# Fitting a minibinder to a strand edge of HlyU

The exposed edge of a β-strand poses a double chemical problem. Its backbone amides and carbonyls need precisely placed hydrogen-bond partners, while the side chains on either face mix greasy surface with charges that are costly to strip of water. Here the edge belongs to the transcriptional activator HlyU from a Candidatus Competibacteraceae bacterium, and the binder is a 72-residue minibinder.

Target sequence: MAIGSLFKKFLGAGASTPPAAETVDYNGYQIQPQPKQQGGQFVTAGIIRKTIGEQLKEQTFIRADTHTSFDDACAHSVRKAQQIIDEQGDRLFEH

Starting binder: QFNSESEADIEDILSFKQSIKSLIKSLGLENLNIDIDEIVRNFAEAKKNGASKASLKKHKKIWLDAIKSMKQ

The two are predicted to dock like this:
């Protein structure tokens, strides 16, 4: 069992590379990287969650980047989610 | 506006964009945070750079299927 993998989970805030499907806490948001495998590639995608009041809000996102590595796609999905959070804040859940 | 040899390319690019929009609406994914213009721009660049018909068809399939997967 890799101690470094657990360590990355605990230090996942910011630009860390999470294990597959693990959430990353960022500024009170929960980011779940969820790259979509399409053929030999992984499309950048994921879910941003936050409890506001008593409601769990979710925002699913997809971006135009692909990767041949699942781990790279996860890391990039986290970075894209952080950008969405930085630009929009709680408004990312409004539609 | 594109030149005359790209009229079919313009129609293909616009059709792809509309396919993405229609798929999102039909699946109830209107709140999906997606940069449609970037996806379509990458497709247009691939056409401009001479990508094969098979590669372009695969490009469309990748994105349409990825969007479908966001429903479930």
């Amino acid at each position: 069992m890799a101690i470094g993998s657990l360590f990355k989970k605990f230090l996942g805030a910011g630009a860390s590379t999470p294990p597959a499907a693990e959430t990353v806490d960022y500024n009170g948001y929960q980011i779940q990287p969820q790259p979509k495998q399409q053929g030999g590639q992984f499309v950048t995608a994921g879910i941003i969650r936050k409890t506001i009041g008593e409601q769990l809000k979710e925002q699913t996102f997809i971006r135009a980047d692909t990767h041949t590595s699942f781990d790279d796609a996860c890391a990039h999905s986290v970075r894209k989610a952080q950008q969405i959070i930085d630009e929009q804040g709680d408004r990312l859940f409004e539609h | 506006q594109f030149n005359s040899e790209s009229e079919a390319d313009i129609e293909d690019i616009l059709s792809f964009k509309q396919s993405i929009k229609s798929l999102i609406k039909s699946l109830g994914l209107e709140n999906l945070n997606i940069d449609i213009d970037e996806i379509v721009r990458n497709f247009a660049e691939a056409k401009k750079n001479g990508a094969s018909k098979a590669s372009l068809k695969k490009h469309k399939k990748i994105w349409l299927d990825a969007i479908k997967s966001m429903k479930q």

All structures and outcomes here are computed predictions, plausible but untested.

At the start, the binder's loop from Asn31 to Asp35 runs alongside target residues Gln59 to Arg63. Its second helix meets target Ala64, and its third lies across target Lys36, Gln38 and Val43. Each step mutates the best design so far, the template, and is judged against it.

## 1. Binder Lys61

The first mutation is lysine 61 to arginine, in helix 3, where the lysine has no lasting contact with the target. It renders the binder neither more nor less potent in the prediction. Arginine finds no partner either and keeps the same charge, which probably explains the indifference. The template stands.

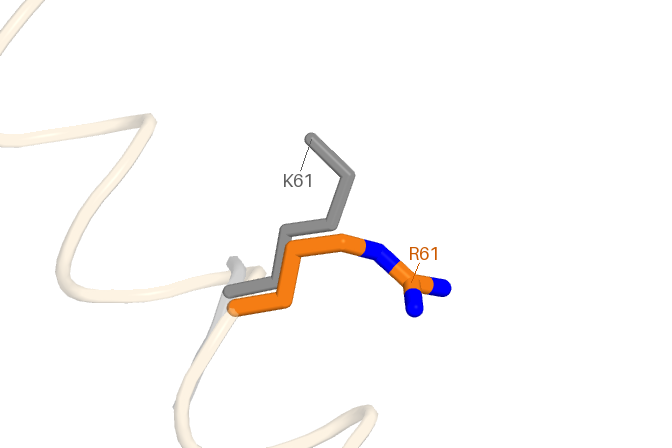
Lysine 61 to arginine, with the old side chain gray and the new one orange; target residues, otherwise blue, are too distant to appear. Only one of the repeated predictions is pictured each time, with dashes for its possible hydrogen bonds; the discussion ignores those that don't recur across predictions.

## 2. Binder Met70

Methionine 70 to phenylalanine alters a helix 3 residue resting on target Lys36, Ala45 and Thr60. The modelled complex is about as stable as before, so methionine stays. The ring keeps target Lys36 and Thr60 and exchanges Ala45 for Ile62, apparently an even trade.

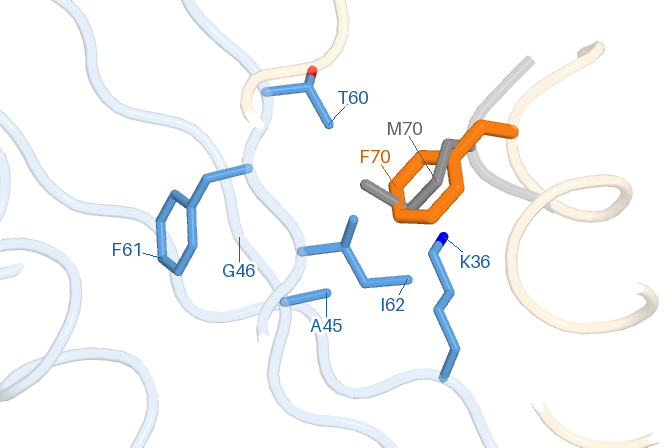
Methionine 70 to phenylalanine, among target Lys36, Ala45, Thr60 and Ile62.

## 3. Binder Ile62

Isoleucine 62 to glutamine changes a helix 3 side chain that leans on target Gln38. The predicted interface is worse than the template's, and the mutation is dropped. Glutamine still reaches that residue, but neighbouring binder Trp63 gains contact with target Gln38 and loses Arg63 and Thr66. A polar neighbour may seat the indole less well.

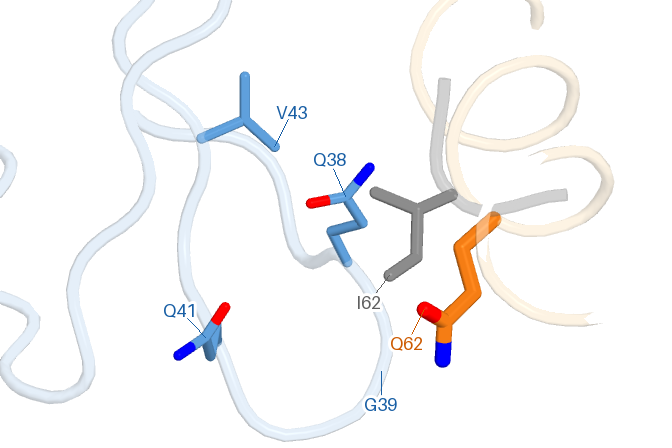
Isoleucine 62 to glutamine, near target Gln38, Gln41 and Val43.

## 4. Binder Glu38

Next comes glutamate 38 to glutamine, in helix 2, where the acid touches target Ala64 and lies close to target Asp65. Predicted affinity improves, and this becomes the template. Glutamine preserves the Ala64 contact with nearly the same shape and no charge, so relief of repulsion between carboxylates is the likely reason.

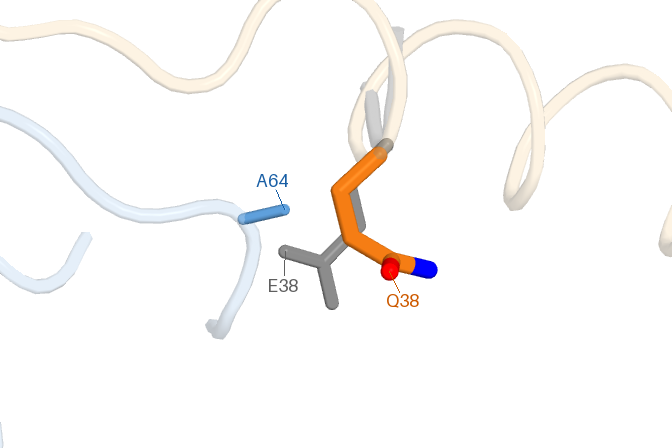
Glutamate 38 to glutamine, beside target Ala64.

## 5. Binder Asn33 and Gln38

This step combines asparagine 33 to aspartate with glutamine 38 to phenylalanine. In the loop, Asn33 pairs its backbone with target Thr60 and Ile62, contacts Gln59 and Phe61, and hydrogen-bonds to Arg63; binder Gln38 touches target Ala64.

What follows is a large impairment of predicted binding, and both are discarded. The variant cannot be placed reliably on the target, so there are no contacts to interpret, and neither mutation can be blamed alone.

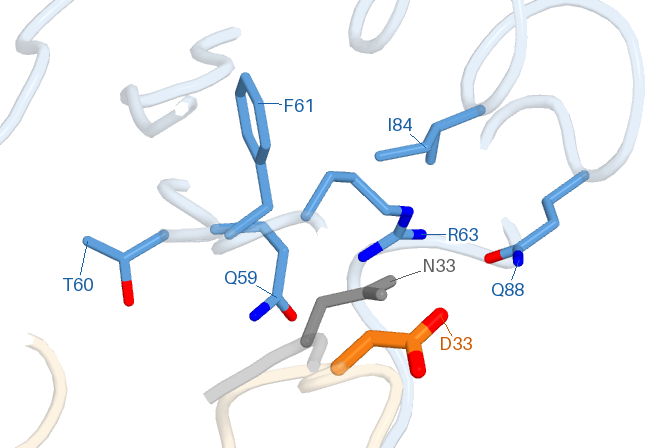
Asparagine 33 to aspartate, overlaid on the earlier pose near target Gln59, Phe61 and Arg63.

## 6. Binder Ile34 and Ile39

Isoleucine 34 to tyrosine, in the loop, accompanies isoleucine 39 to threonine, in helix 2. The old residues contact target Ile62 and Ala64, respectively. Together the mutations leave expected potency about the same, and the template is retained. Tyrosine only grazes target Ile62 and Arg63, while threonine holds on to Ala64. Both may be tolerated, or their effects may cancel.

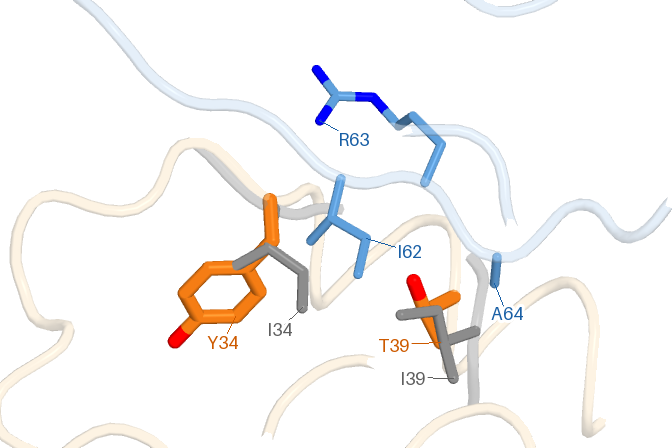
Isoleucine 34 to tyrosine and isoleucine 39 to threonine, along target Ile62, Arg63 and Ala64.

## 7. Binder Asp35 and Ala66

Aspartate 35 to tryptophan is paired with alanine 66 to serine. The loop aspartate now just brushes target Ile62 and Arg63, and the helix 3 alanine sits against target Gln38 and Val43. The pair greatly destabilizes the modelled complex and is dropped. No dependable binding geometry emerges. Bulk in the loop or a hydroxyl at a close contact could be responsible, but this step cannot separate them.

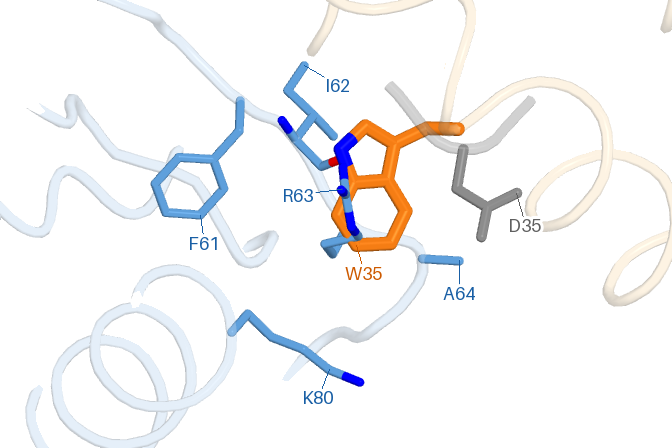
Aspartate 35 to tryptophan, overlaid on the earlier pose near target Ile62, Arg63 and Lys80.

## 8. Binder Asn31 and Met70

Here the mutations are asparagine 31 to glycine and methionine 70 to leucine. Asn31 touches target His95 and hydrogen-bonds through its backbone to Gln59; Met70 currently spans target Lys36, Thr60 and Ile62.

The interface is predicted to be far worse than the template's, so neither is kept. Glycine retains the hydrogen bond but loses His95, leucine reaches only target Ile62, and binder Leu32 leaves target Phe61 and Ile62. Thinner packing is a plausible cause, though each mutation's share is unknown.

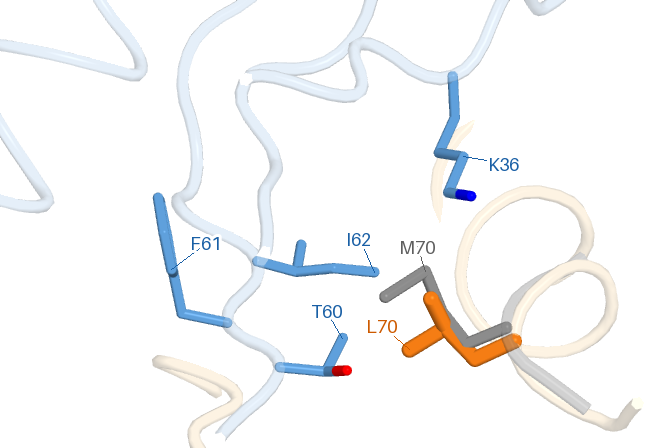
Methionine 70 to leucine, with target Lys36, Thr60, Phe61 and Ile62.

## 9. Binder Ile67

Isoleucine 67 to threonine affects a helix 3 residue at the fringe of target Ile62. Computed affinity is maintained, and the template stays. Threonine makes fuller contact there, and binder Gln38 gains hydrogen bonds to target Asp65 and the Ala64 backbone. Meanwhile binder Leu32 loses target Phe61 and Ile62, so gains and losses may balance.

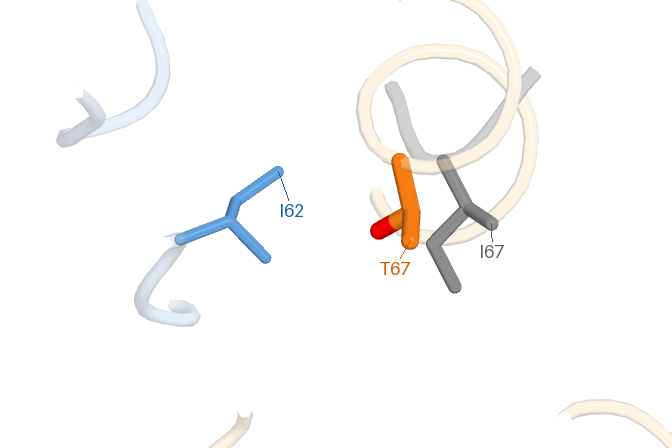
Isoleucine 67 to threonine, next to target Ile62.

## 10. Binder Ser69

Serine 69 to threonine adds a methyl group where helix 3 skims target Lys36 and Gln38. Predicted binding is impaired, so serine remains. Threonine settles against target Lys36 and binder Met70 picks up target Ala45; these added contacts do not explain the decline.

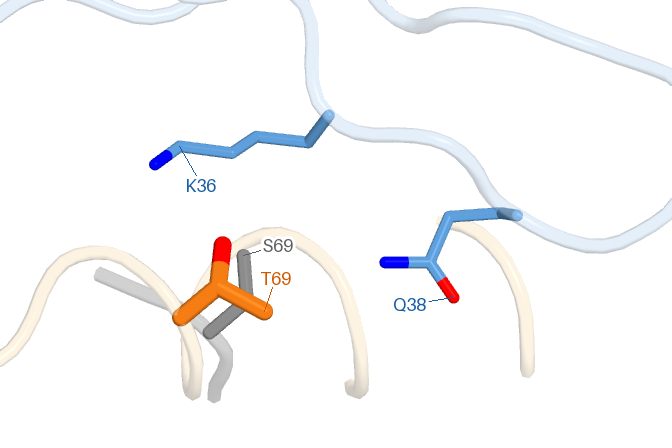
Serine 69 to threonine, facing target Lys36 and Gln38.

## 11. Binder Asn33

Asparagine 33 to glutamate changes the loop residue that pairs with the target strand and hydrogen-bonds to target Arg63. It renders the binder far less potent in the model and is not kept. Strand pairing survives, but a salt bridge replaces the side-chain and backbone hydrogen bonds to Arg63, and binder Ile34 loses target Ile62. Opposite charge seems a poor substitute for the shorter amide's geometry.

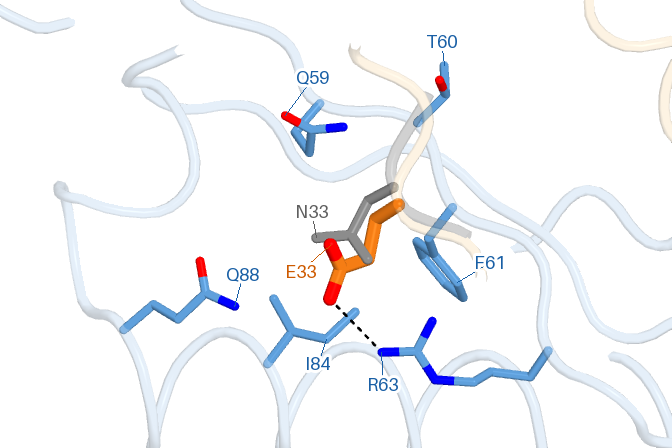
Asparagine 33 to glutamate, among target Gln59, Thr60, Phe61 and Arg63.

## 12. Binder Ile62

Isoleucine 62 to methionine revisits the helix 3 contact with target Gln38. The mutation stabilizes the predicted complex and joins the template. Methionine keeps the same partner, while other contacts shift in both directions and offer no clear explanation. Since glutamine fared worse here, a chain that is both flexible and nonpolar may fit best.

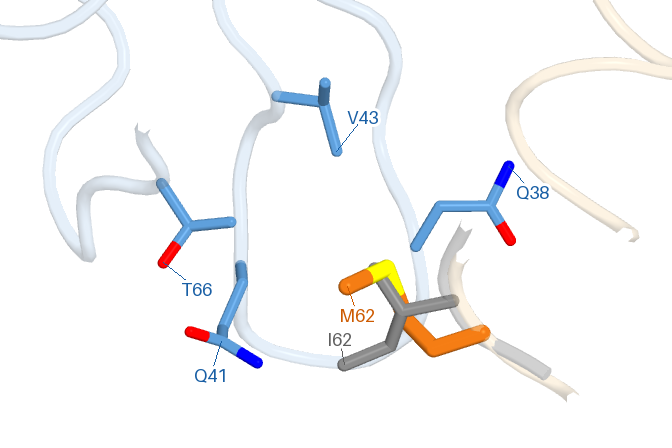
Isoleucine 62 to methionine, near target Gln38, Val43 and Thr66.

## 13. Binder Asp35

Aspartate 35 to glycine removes a loop side chain with only glancing contact to target Ile62 and Arg63. The computed interface is far worse than the template's, so aspartate stays. Glycine adds a backbone hydrogen bond with target Ile62, yet binder Leu32 loses target Phe61 and Ile62. Aspartate may help shape the loop in a way that flexible glycine cannot.

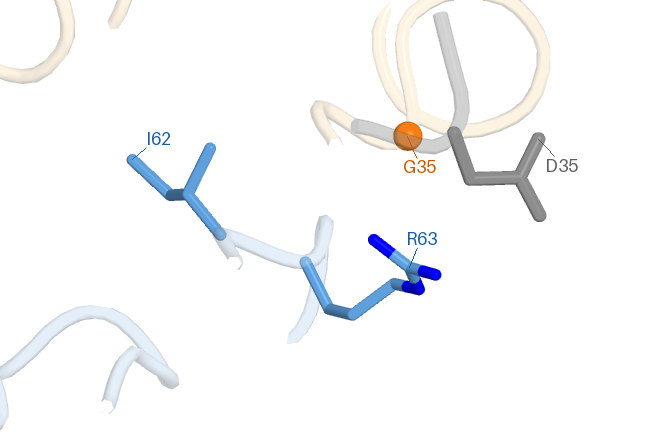
Aspartate 35 to glycine, beside target Ile62 and Arg63.

## 14. Binder Asn33

Asparagine 33 to histidine puts a ring in place of the amide that engages target Arg63. Predicted affinity worsens sharply, and the template is unchanged. Histidine keeps the strand pairing and reaches Ile84 on a target helix, but the hydrogen bonds to Arg63 disappear, probably the more important change.

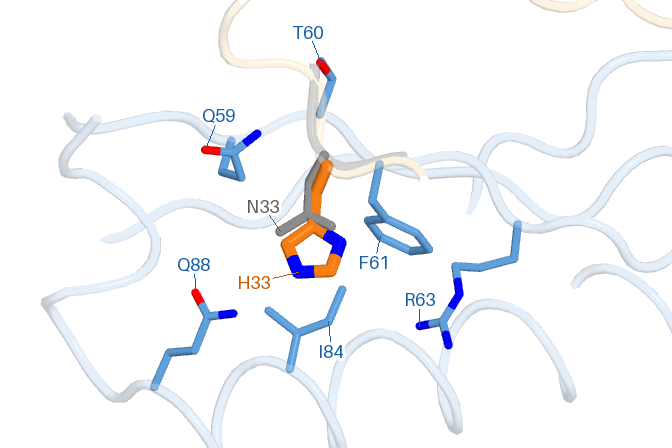
Asparagine 33 to histidine, with target Phe61, Arg63 and Ile84.

## 15. Binder Ile39 and Gln72

Isoleucine 39 to methionine comes with glutamine 72 to arginine. Ile39 lies against target Ala64, whereas the terminal Gln72 has no steady partner. Predicted binding is enhanced, and both are carried forward.

Methionine still covers Ala64, binder Asn42 regains a hydrogen bond to that residue's backbone, and binder Trp63 adds contact with target Asp65. Arginine remains unengaged. A better-seated helix 2 is plausible, but neither mutation is tested alone.

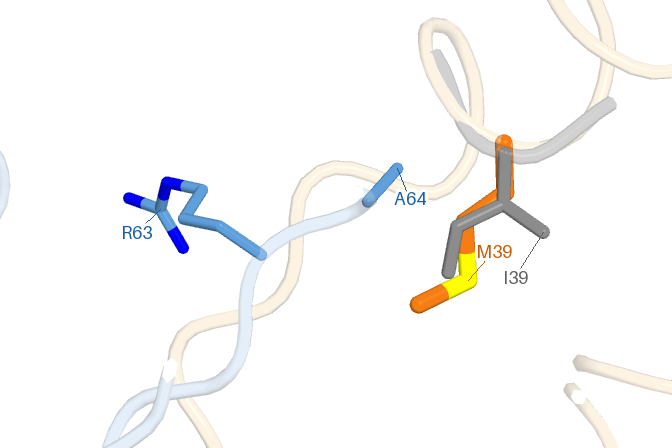
Isoleucine 39 to methionine, by target Arg63 and Ala64.

## 16. Binder Ile67

Isoleucine 67 to leucine moves a methyl branch on a residue just within reach of target Ile62. This makes the binder much less potent by prediction, and isoleucine is retained. Leucine has no persistent target contact, binder Leu32 loses target Phe61 and Ile62, and binder Trp63 loses target Asp65. Leu32 suffered the same loss without penalty in step 9, so the β-branch shared by isoleucine and threonine may be what matters.

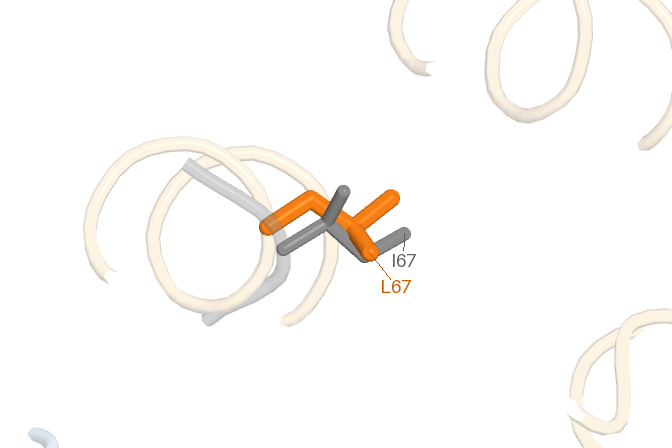
Isoleucine 67 to leucine, with no target residue near enough to show.

## 17. Binder Asn33

Asparagine 33 to phenylalanine replaces the polar partner of target Arg63 with a hydrocarbon ring. It destabilizes the modelled complex and is set aside. The backbone stays paired and the ring extends to target Ile84 and Gln88, but that packing apparently cannot repay the lost Arg63 hydrogen bonds.

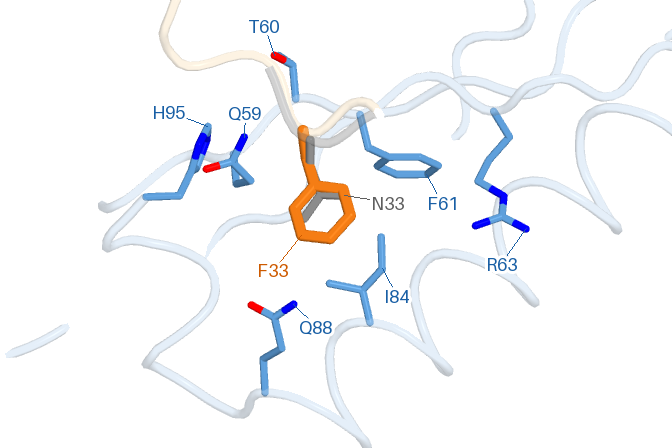
Asparagine 33 to phenylalanine, among target Phe61, Arg63, Ile84 and Gln88.

## 18. Binder Asn33

Asparagine 33 to tryptophan brings a larger ring to the same spot beside target Gln59, Phe61 and Arg63. The predicted interface is worse than the template's, so asparagine remains. The indole spreads over target Ile84, Gln88, Leu92 and His95, while binder Asn31 loses His95. Again the missing hydrogen bonds to Arg63 seem to outweigh the added surface.

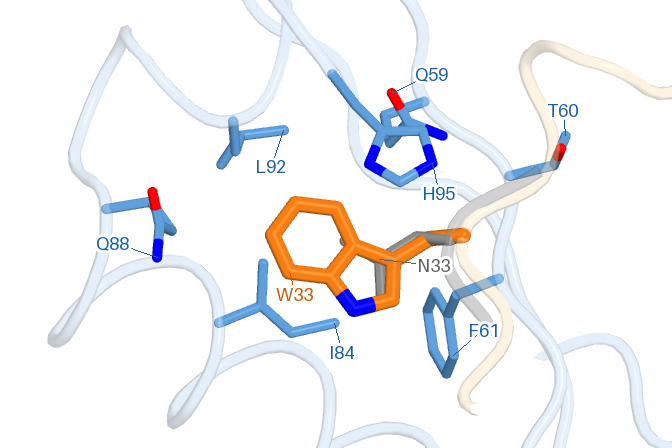
Asparagine 33 to tryptophan, with target Ile84, Gln88, Leu92 and His95.

## 19. Binder Leu32 and Asp65

Leucine 32 to phenylalanine is combined with aspartate 65 to phenylalanine. The loop leucine lies along target Thr60, Phe61 and Ile62; the helix 3 aspartate scarcely meets target Gln38. Expected affinity falls steeply, and neither is adopted.

Binder Phe32 keeps only target Thr60. Binder Phe65 rests on target Gln38, which binder Ala66 loses, and binder Trp63 parts from target Arg63. Either ring, or both, could be disturbing the fit.

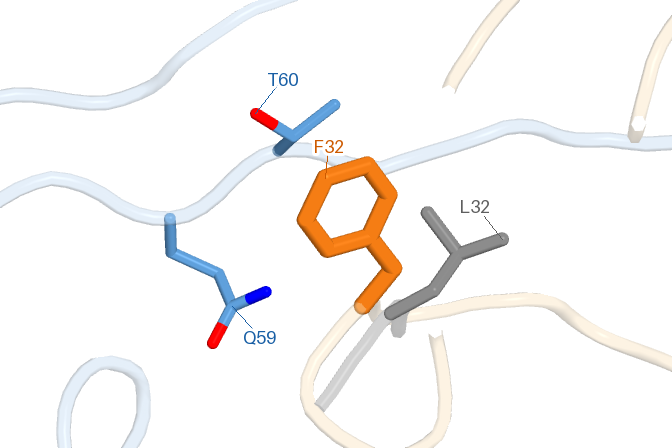
Leucine 32 to phenylalanine near target Gln59 and Thr60, with the old binder overlaid on the new pose.

## What this target wants from a binder

The best design is the template from step 15, predicted to be far better than the start. It carries glutamate 38 to glutamine, isoleucine 39 to methionine, isoleucine 62 to methionine and glutamine 72 to arginine.

Final binder: QFNSESEADIEDILSFKQSIKSLIKSLGLENLNIDIDQMVRNFAEAKKNGASKASLKKHKKMWLDAIKSMKR

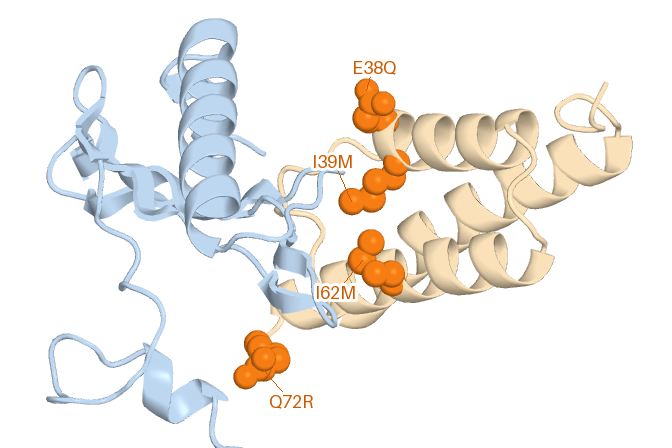
The final complex, with the target pale blue, the binder pale orange and side chains that differ from the start as orange spheres.

The predictions favor a binder loop paired with the backbone of target Thr60 and Ile62, with asparagine at position 33 to hydrogen-bond to target Arg63. Glutamate, histidine, phenylalanine and tryptophan all preserve the pairing and still do worse. On either side, binder Leu32 and Ile34 supply aliphatic packing, and Asp35 is much preferred to glycine despite its slight contact.

On binder helix 2, the predictions favor neutral glutamine over an acid at position 38, near target Asp65, with Met39 and Asn42 meeting target Ala64. Met39 is supported only in combination with Arg72. On binder helix 3, Trp63 covers target Val43 and the loop from Arg63 to Thr66, although it is never varied. Around it, the favored binder residues are methionine at 62, a β-branched residue at 67, serine over threonine at 69, and methionine or phenylalanine at 70.

The things to avoid, on this evidence, are negative charge beside target Asp65, glycine in the binder's pairing loop, and any gain in contact area that costs the hydrogen bonds to target Arg63.